Side-chain swaps in a nanobody against an HTH iclR-type domain-containing protein

The target is an HTH iclR-type domain-containing protein from Actinomycetota.

Target sequence: MAGPRMTLPTQLVLRTLMTDPTREYYGLEICAEAGLPSGTIHPILARLERVGWLRSRWEEVDPVREGRPRRRYYSIDPASVAPVRAALHRADRSATALAHLRPRLAGER

Starting nanobody, numbered sequentially along the chain: QVQLQESGGGLVQAGGSLRLSCAASGSDISSADMTWYRQAPGKQREWVATMFPNGIILYASSVEGRFTLSRDNAKNTVYLQMNSLKPEDTAVYYCNLRRDRKRYWGQGTQVTVSS

In silico complex, binder last:
Amino acid sequence: MAGPRMTLPTQLVLRTLMTDPTREYYGLEICAEAGLPSGTIHPILARLERVGWLRSRWEEVDPVREGRPRRRYYSIDPASVAPVRAALHRADRSATALAHLRPRLAGER
Amino acid sequence: QVQLQESGGGLVQAGGSLRLSCAASGSDISSADMTWYRQAPGKQREWVATMFPNGIILYASSVEGRFTLSRDNAKNTVYLQMNSLKPEDTAVYYCNLRRDRKRYWGQGTQVTVSS
């Protein structure tokens, strides 16, 4: 299956998760690490889960006891790490191609 | 109780090789996520490689092609073969066993790669 569209926010989410692809991350943590608001992150996480690149689960706590809603944790599906890495690599090549067109924008000091 | 003992660290020149071992007791490594992490002084702990129970092995981009993770189920031991070592690989290497969302850590083994 072809991967999802690799918008810059999607790349940032995936890079965050690829820091440790064996770890589970909750939504606010991903927002903080990727530097993106929750309204941007949640549609990306949902789409990545639908294409099978992420898995999710609900936190196993009693919300009443914890005094907060249950968190939803996300992790990269192990079989998808190779496709994710490849998609990020292709996106880097595209960014490199665009970077030689950006000297006027990037040269501002 | 689950216990992990790393060994095989040492001092090696750049371009050299080392083989790290992580012997586990109290849990069967074939049913757990077996991970190597490393931590250089003053830096955050970095994921290196993981073997899942289903046999999938993942490597960090910085080590792929140079490091090979393997296991010997009869000895309940995982190995990290580290080839083409670079000074940037200098760190304490930690073995981690994860099962049922619990993580168990070894005490670590020092790897030092000189230029």
């Amino acid at each position: 299956m072809a991967g999802p569209r690799m918008t810059l926010p999607t790349q940032l989410v995936l890079r965050t998760l690829m820091t440790d692809p064996t770890r589970e991350y909750y939504g606010l943590e991903i927002c903080a690490e990727a530097g993106l608001p929750s309204g941007t992150i949640h549609p990306i996480l949902a789409r990545l889960e639908r294409v099978g690149w992420l898995r999710s689960r609900w936190e196993e706590v009693d919300p009443v006891r914890e005094g907060r809603p249950r968190r939803r944790y996300y992790s990269i599906d192990p079989a998808s790490v190779a496709p994710v890495r490849a998609a990020l690599h292709r996106a880097d090549r595209s960014a490199t191609a665009l970077a030689h067109l950006r000297p006027r924008l990037a040269g501002e000091r | 109780q689950v216990q992990l003992q790393e060994s095989g660290g040492g001092l090696v020149q750049a371009g050299g090789s080392l083989r790290l071992s992580c012997a586990a007791s109290g849990s069967d490594i074939s049913s757990a996520d077996m991970t190597w992490y490393r931590q250089a002084p003053g830096k955050q702990r970095e994921w290196v490689a993981t073997m899942f129970p289903n046999g999938i092995i993942l490597y960090a981009s910085s080590v792929e092609g140079r490091f090979t993770l393997s296991r010997d189920n009869a000895k309940n031991t995982v190995y990290l073969q580290m080839n083409s070592l670079k000074p940037e690989d200098t760190a304490v290497y930690y073995c981690n066993l994860r099962r049922d969302r619990k993580r168990y850590w070894g005490q670590g083994t020092q790897v030092t790669v000189s230029s």

Nothing here comes from a binding experiment; every structure and outcome is computed.

1. How would binding to the target shift if the binder took on T35→V? Prediction: It would likely weaken. The binder's T35, in CDR1, only grazes target T22, yet with valine there the complex cannot be modelled with confidence. Valine is about the size of threonine but has no hydroxyl, so that polar group may matter, although so faint a contact does not explain the loss. The starting design remains the running best.

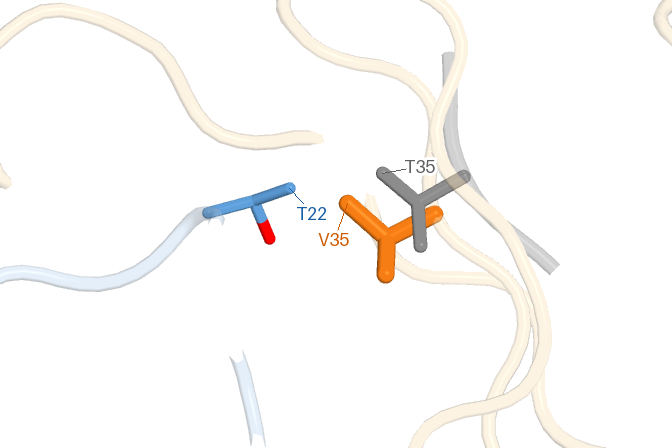
T35→V near target T22, with the old side chain in gray, the new one in orange and target residues in blue. In every panel, a dashed line is a polar contact in that particular model; some don't hold up in repeat predictions, and the text doesn't count them.

2. Characterise the binding outcome of R101→H. Prediction: Essentially unchanged binding. In CDR3, the binder's R101 forms a salt bridge with target E60 and rests against target R57, which brings like charges close together. Histidine still rests against R57 and hydrogen-bonds to it and to target E24. Losing the salt bridge may be offset by the new bonds and reduced repulsion. The swap is not kept.

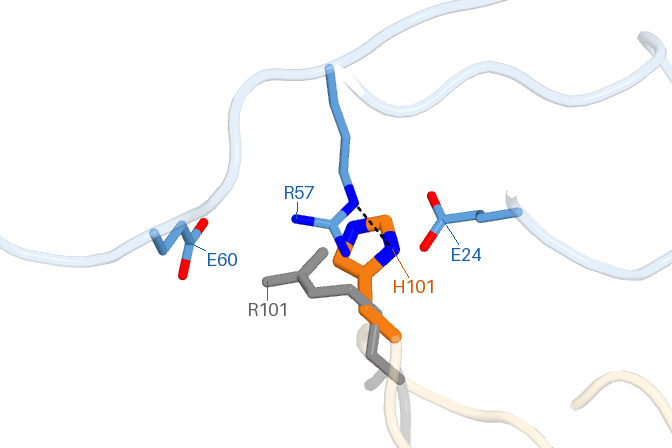
R101→H with target E24, R57 and E60.

3. Summarise the binding consequence of the Y59→D mutant. Prediction: Binding is about unaltered. The binder's position 59, in CDR2, hydrogen-bonds to target R85 through its backbone, which either residue can do. Aspartate forms no salt bridge with R85 in this model, and the one from the binder's framework E64 disappears. The added negative charge seems to bring no net benefit here, and the starting design stays.

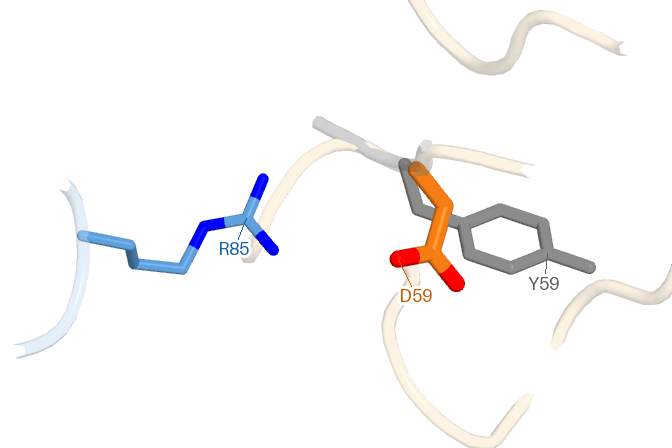
Y59→D beside target R85.

4. Does L58→I improve binding, or is it a liability? Prediction: It improves binding. The binder's L58, in CDR2, packs against target V81, while isoleucine touches both V81 and P21. Branching closer to the backbone may fit the same hydrophobic bulk better between these nonpolar residues. Elsewhere, the binder's R103 gains a hydrogen bond to target T22, which may also contribute. This mutant becomes the running best.

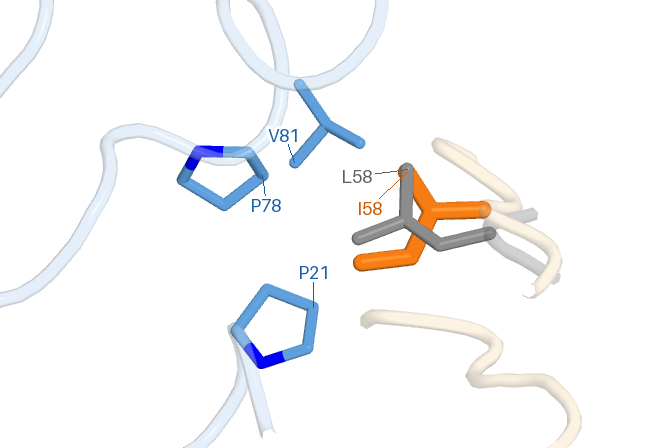
L58→I with target P21, P78 and V81.

5. How would binding shift if the running best took on T50→L? Prediction: It would likely weaken sharply. The binder's T50, in CDR2, sits against target T22, and the leucine mutant yields no reliable bound structure. Leucine is larger and lacks a hydroxyl, so it may crowd a spot suited to a small, partly polar side chain. T50 stays.

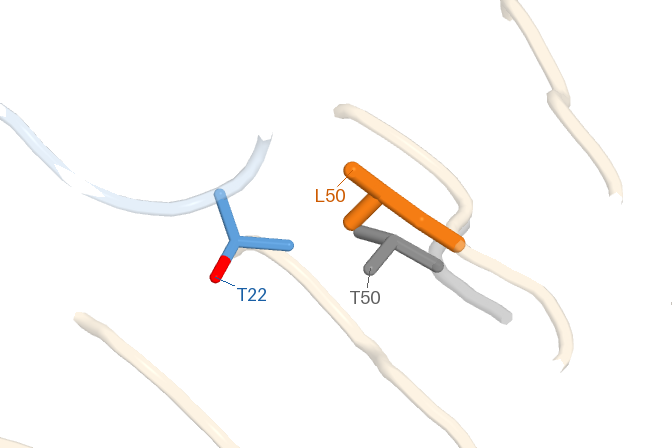
T50→L next to target T22.

6. Characterise the binding outcome of R101→I. Prediction: Severely impaired binding. In the running best, the binder's R101 makes salt bridges with target E24 and E60 while lying against R57. With isoleucine, the binder's placement becomes uncertain. Arginine and histidine can both make polar bonds with this charged patch, and a purely hydrocarbon side chain cannot, which may account for the drop. The swap is discarded.

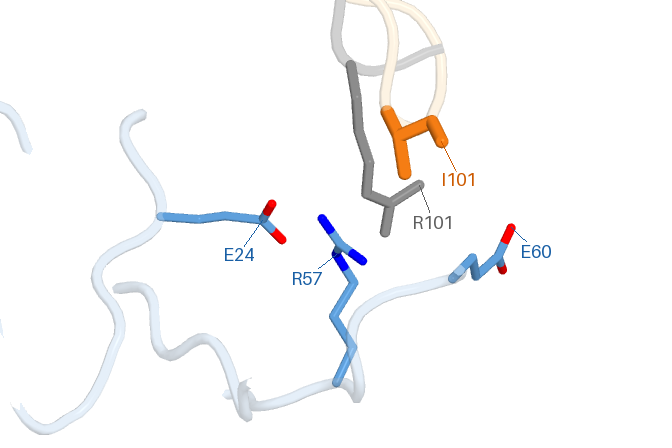
R101→I with target E24, R57 and E60.

7. Summarise the binding consequence of the I58→Y mutant. Prediction: Greatly reduced binding. The binder's I58 nestles against target P21 and V81, whereas tyrosine leaves no trustworthy model of the complex. Its long, rigid ring is plausibly too bulky for a space that accepts leucine and isoleucine, though its polar hydroxyl could also be unwelcome. The running best keeps I58.

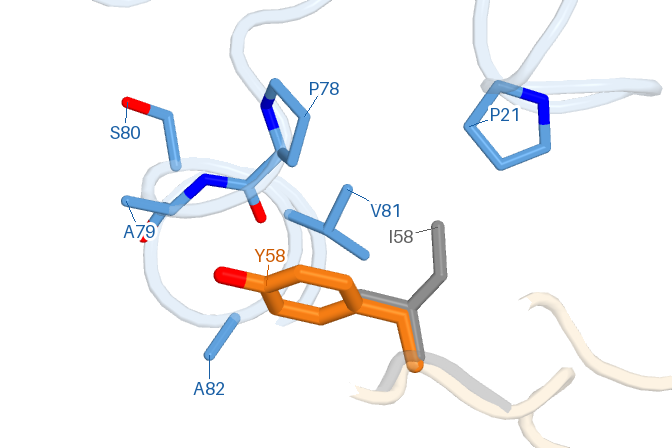
I58→Y, with the mutant laid onto the earlier design's pose, among target P21, P78, A79, S80, V81 and A82.

8. Does I58→F improve binding, or is it a liability? Prediction: It is a serious liability. Again, the binder's isoleucine packing against target P21 and V81 gives way to a complex that cannot be placed with confidence. Phenylalanine is tyrosine without the hydroxyl, so the ring's size and shape are the likelier problem in both mutants. Being hydrophobic is apparently not enough, and I58 stays.

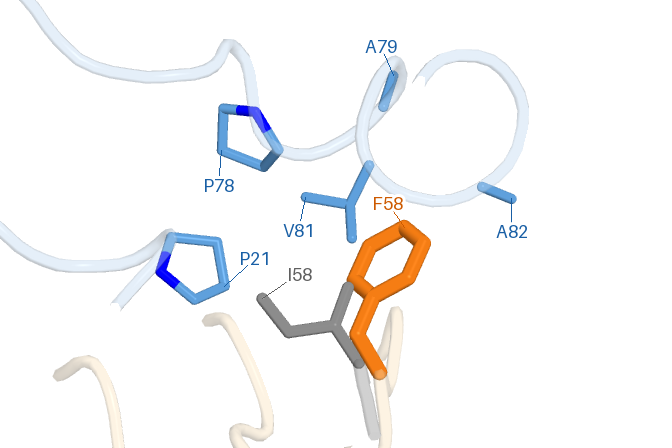
I58→F among target P21, P78, A79, V81 and A82.

9. How would binding shift if the binder took on R103→F? Prediction: It would probably weaken. The binder's R103, in CDR3, hydrogen-bonds to target T22, while phenylalanine makes no lasting contact with the target. The ring cannot stand in for arginine as a hydrogen-bond donor and seems to find no packing to compensate. R103 is retained.

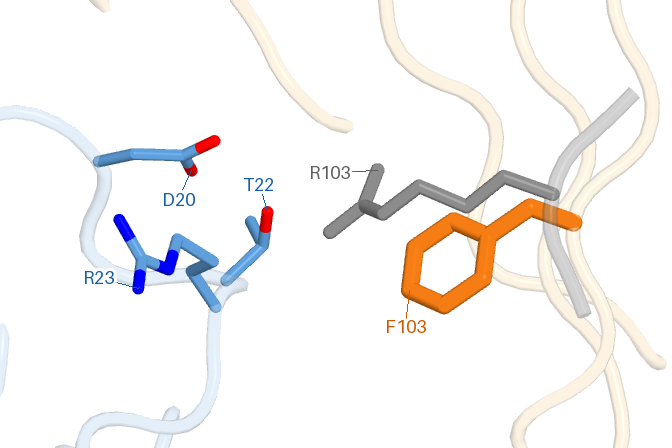
R103→F near target D20, T22 and R23.

10. Characterise the binding outcome of R101→E. Prediction: Impaired binding. Reversing the charge at the binder's position 101 removes the salt bridges to target E24 and E60 and puts a negative group near E24. Glutamate might in principle pair with target R57, but no such bond appears. This suggests that the position needs polar groups compatible with the nearby acids. The running best is unchanged.

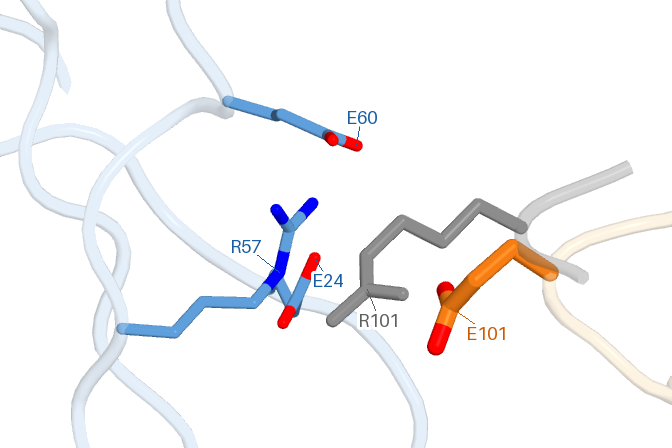
R101→E with target E24, R57 and E60.

11. Summarise the binding consequence of Y59→D, now made in the binder carrying I58. Prediction: Enhanced binding. The binder's D59 keeps the backbone hydrogen bond to target R85, and this time its side chain adds a salt bridge to that arginine. The same swap was neutral beside L58, so the neighbouring isoleucine may help position the aspartate. A swap's value can depend on its background. The running best now carries L58→I + Y59→D.

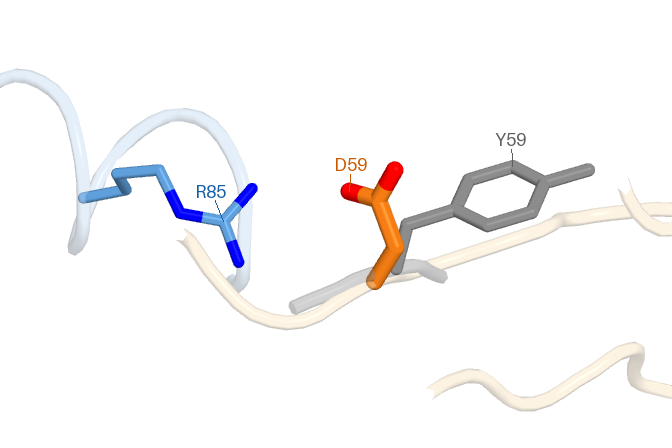
Y59→D beside target R85.

12. Does R98→S improve binding, or is it a liability? Prediction: It is a liability. The binder's R98, in CDR3, hydrogen-bonds to the backbone of target T22. Serine, probably too short to reach, holds no steady contact with the target. The binder's R103 also loses its hydrogen bonds to T22, hinting that R98 helps hold this part of the loop in place. R98 stays.

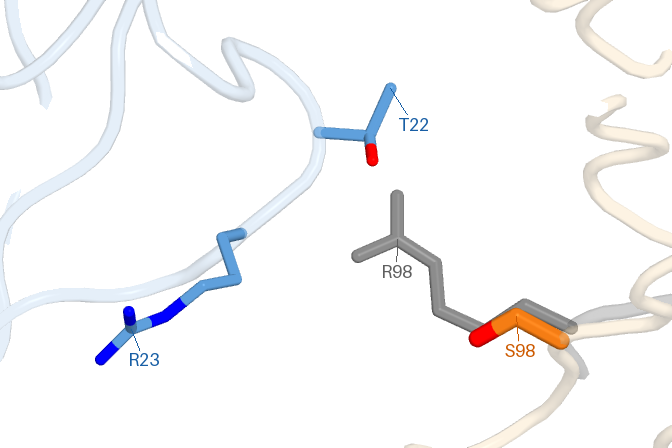
R98→S near target T22 and R23.

13. How would binding shift if the binder took on T35→K? Prediction: It would likely weaken a great deal. The binder's T35 has only a glancing contact with target T22, and lysine leaves the bound arrangement in doubt. A long, charged side chain may be hard to accommodate here. Like valine, it also removes the threonine hydroxyl. The swap is dropped.

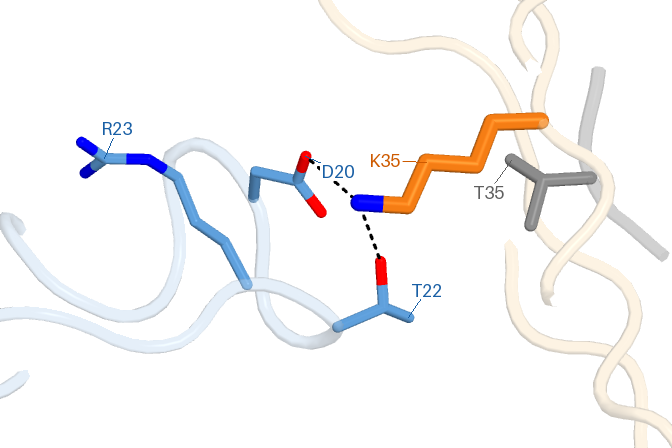
T35→K near target D20, T22 and R23.

14. Characterise the binding outcome of I56→L. Prediction: Improved binding. In the running best, the binder's I56, in CDR2, merely brushes target P78 and A79. Leucine packs properly against P78, perhaps because its branch lies farther from the backbone and meets the proline ring more fully. This is the opposite exchange to the one favored at position 58, so local shape seems to decide between the isomers. L56 joins the running best.

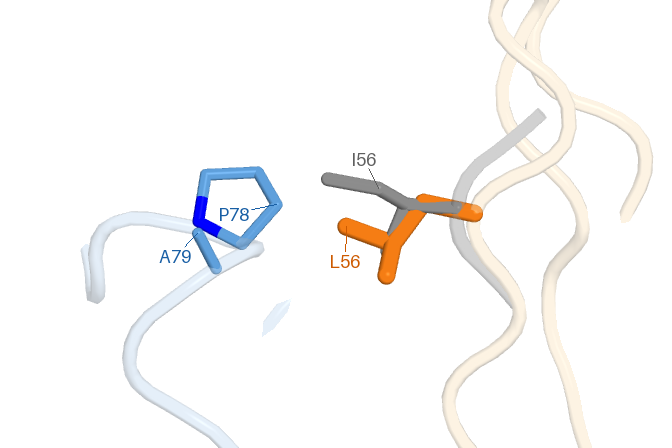
I56→L with target P78 and A79.

15. Summarise the binding consequence of the T35→A mutant. Prediction: Reduced binding. Alanine at the binder's position 35 loses even the light touch on target T22. Smaller, similar-sized and larger replacements have all fared worse, so crowding cannot be the whole story. Threonine may support the binder's own local structure through its hydroxyl, but the target contacts do not establish this. T35 is kept.

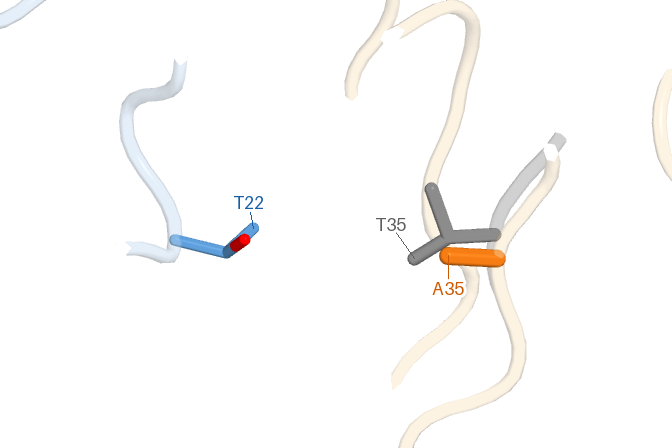
T35→A near target T22.

16. Does F52→I improve binding, or is it a liability? Prediction: Neither; it is roughly neutral. At the binder's position 52, in CDR2, both phenylalanine and isoleucine pack against target P78. The binder's L56 gains contact with target A79, while its R98 stops packing against T22, and these shifts may cancel. Nonpolar contact with P78 apparently does not require a ring. The running best keeps F52.

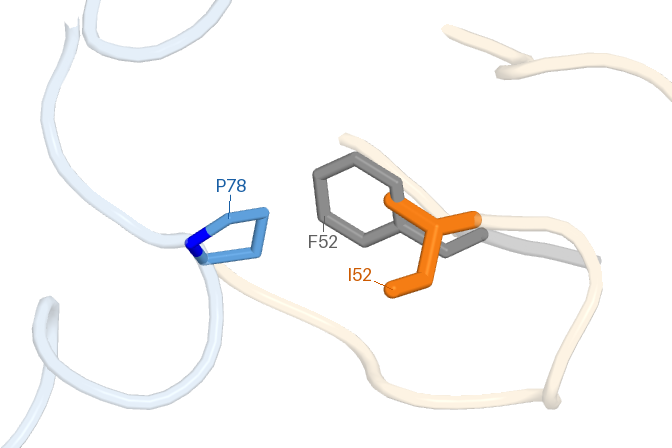
F52→I beside target P78.

17. How would binding shift if the binder took on D59→Y? Prediction: It would likely weaken. Restoring the binder's original tyrosine preserves the backbone hydrogen bond to target R85 but removes the salt bridge. This reversal supports the inference that the charge pair is what makes aspartate useful in designs carrying I58. D59 stays.

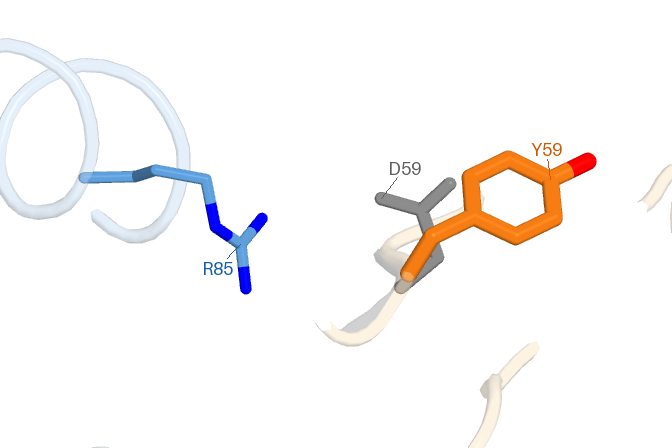
D59→Y beside target R85.

The best design overall carries I56→L + L58→I + Y59→D, all in CDR2. Its interface is modelled with confidence, and it is predicted to bind far better than the starting nanobody.

Final sequence: QVQLQESGGGLVQAGGSLRLSCAASGSDISSADMTWYRQAPGKQREWVATMFPNGLIIDASSVEGRFTLSRDNAKNTVYLQMNSLKPEDTAVYYCNLRRDRKRYWGQGTQVTVSS

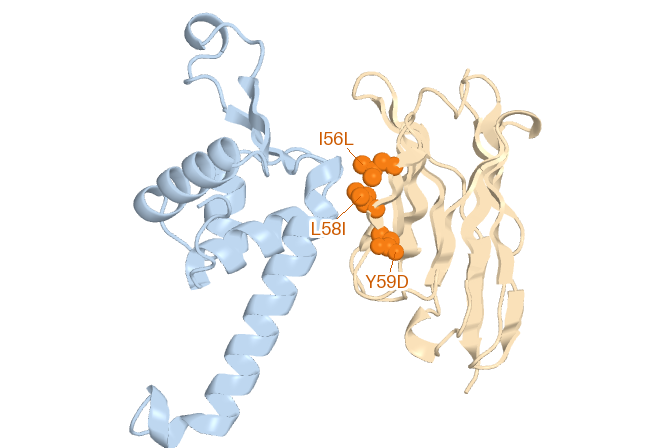
The whole final complex, with the target in pale blue, the binder in pale orange and the side chains that differ from the start as orange spheres.

The predictions favor a binder that grips the target's loop from D20 to T22. The binder's framework Y37 hydrogen-bonds to D20 and T22, and its W47 packs against D20 and P21, though neither was varied. Around target T22, the preferred binder residues are small threonines at 35 and 50 and long, hydrogen-bonding arginines at 98 and 103.

Target P21, P78 and V81 call for closely fitted nonpolar side chains on the binder: isoleucine at 58, leucine at 56, and phenylalanine or isoleucine at 52. Target R85 favors aspartate at binder position 59 when I58 is alongside, and also hydrogen-bonds to the binder's S61. Near target E24, R57 and E60, binder position 101 suits arginine, with histidine comparable in the starting design. R101 still lies against R57 in the final model, but its salt bridges are absent, so they are a less certain feature.

On the binder, the predictions argue against aromatic rings at 58, leucine at 50, isoleucine or glutamate at 101, and giving up T35, R98 or R103, even though T35 hardly touches the target.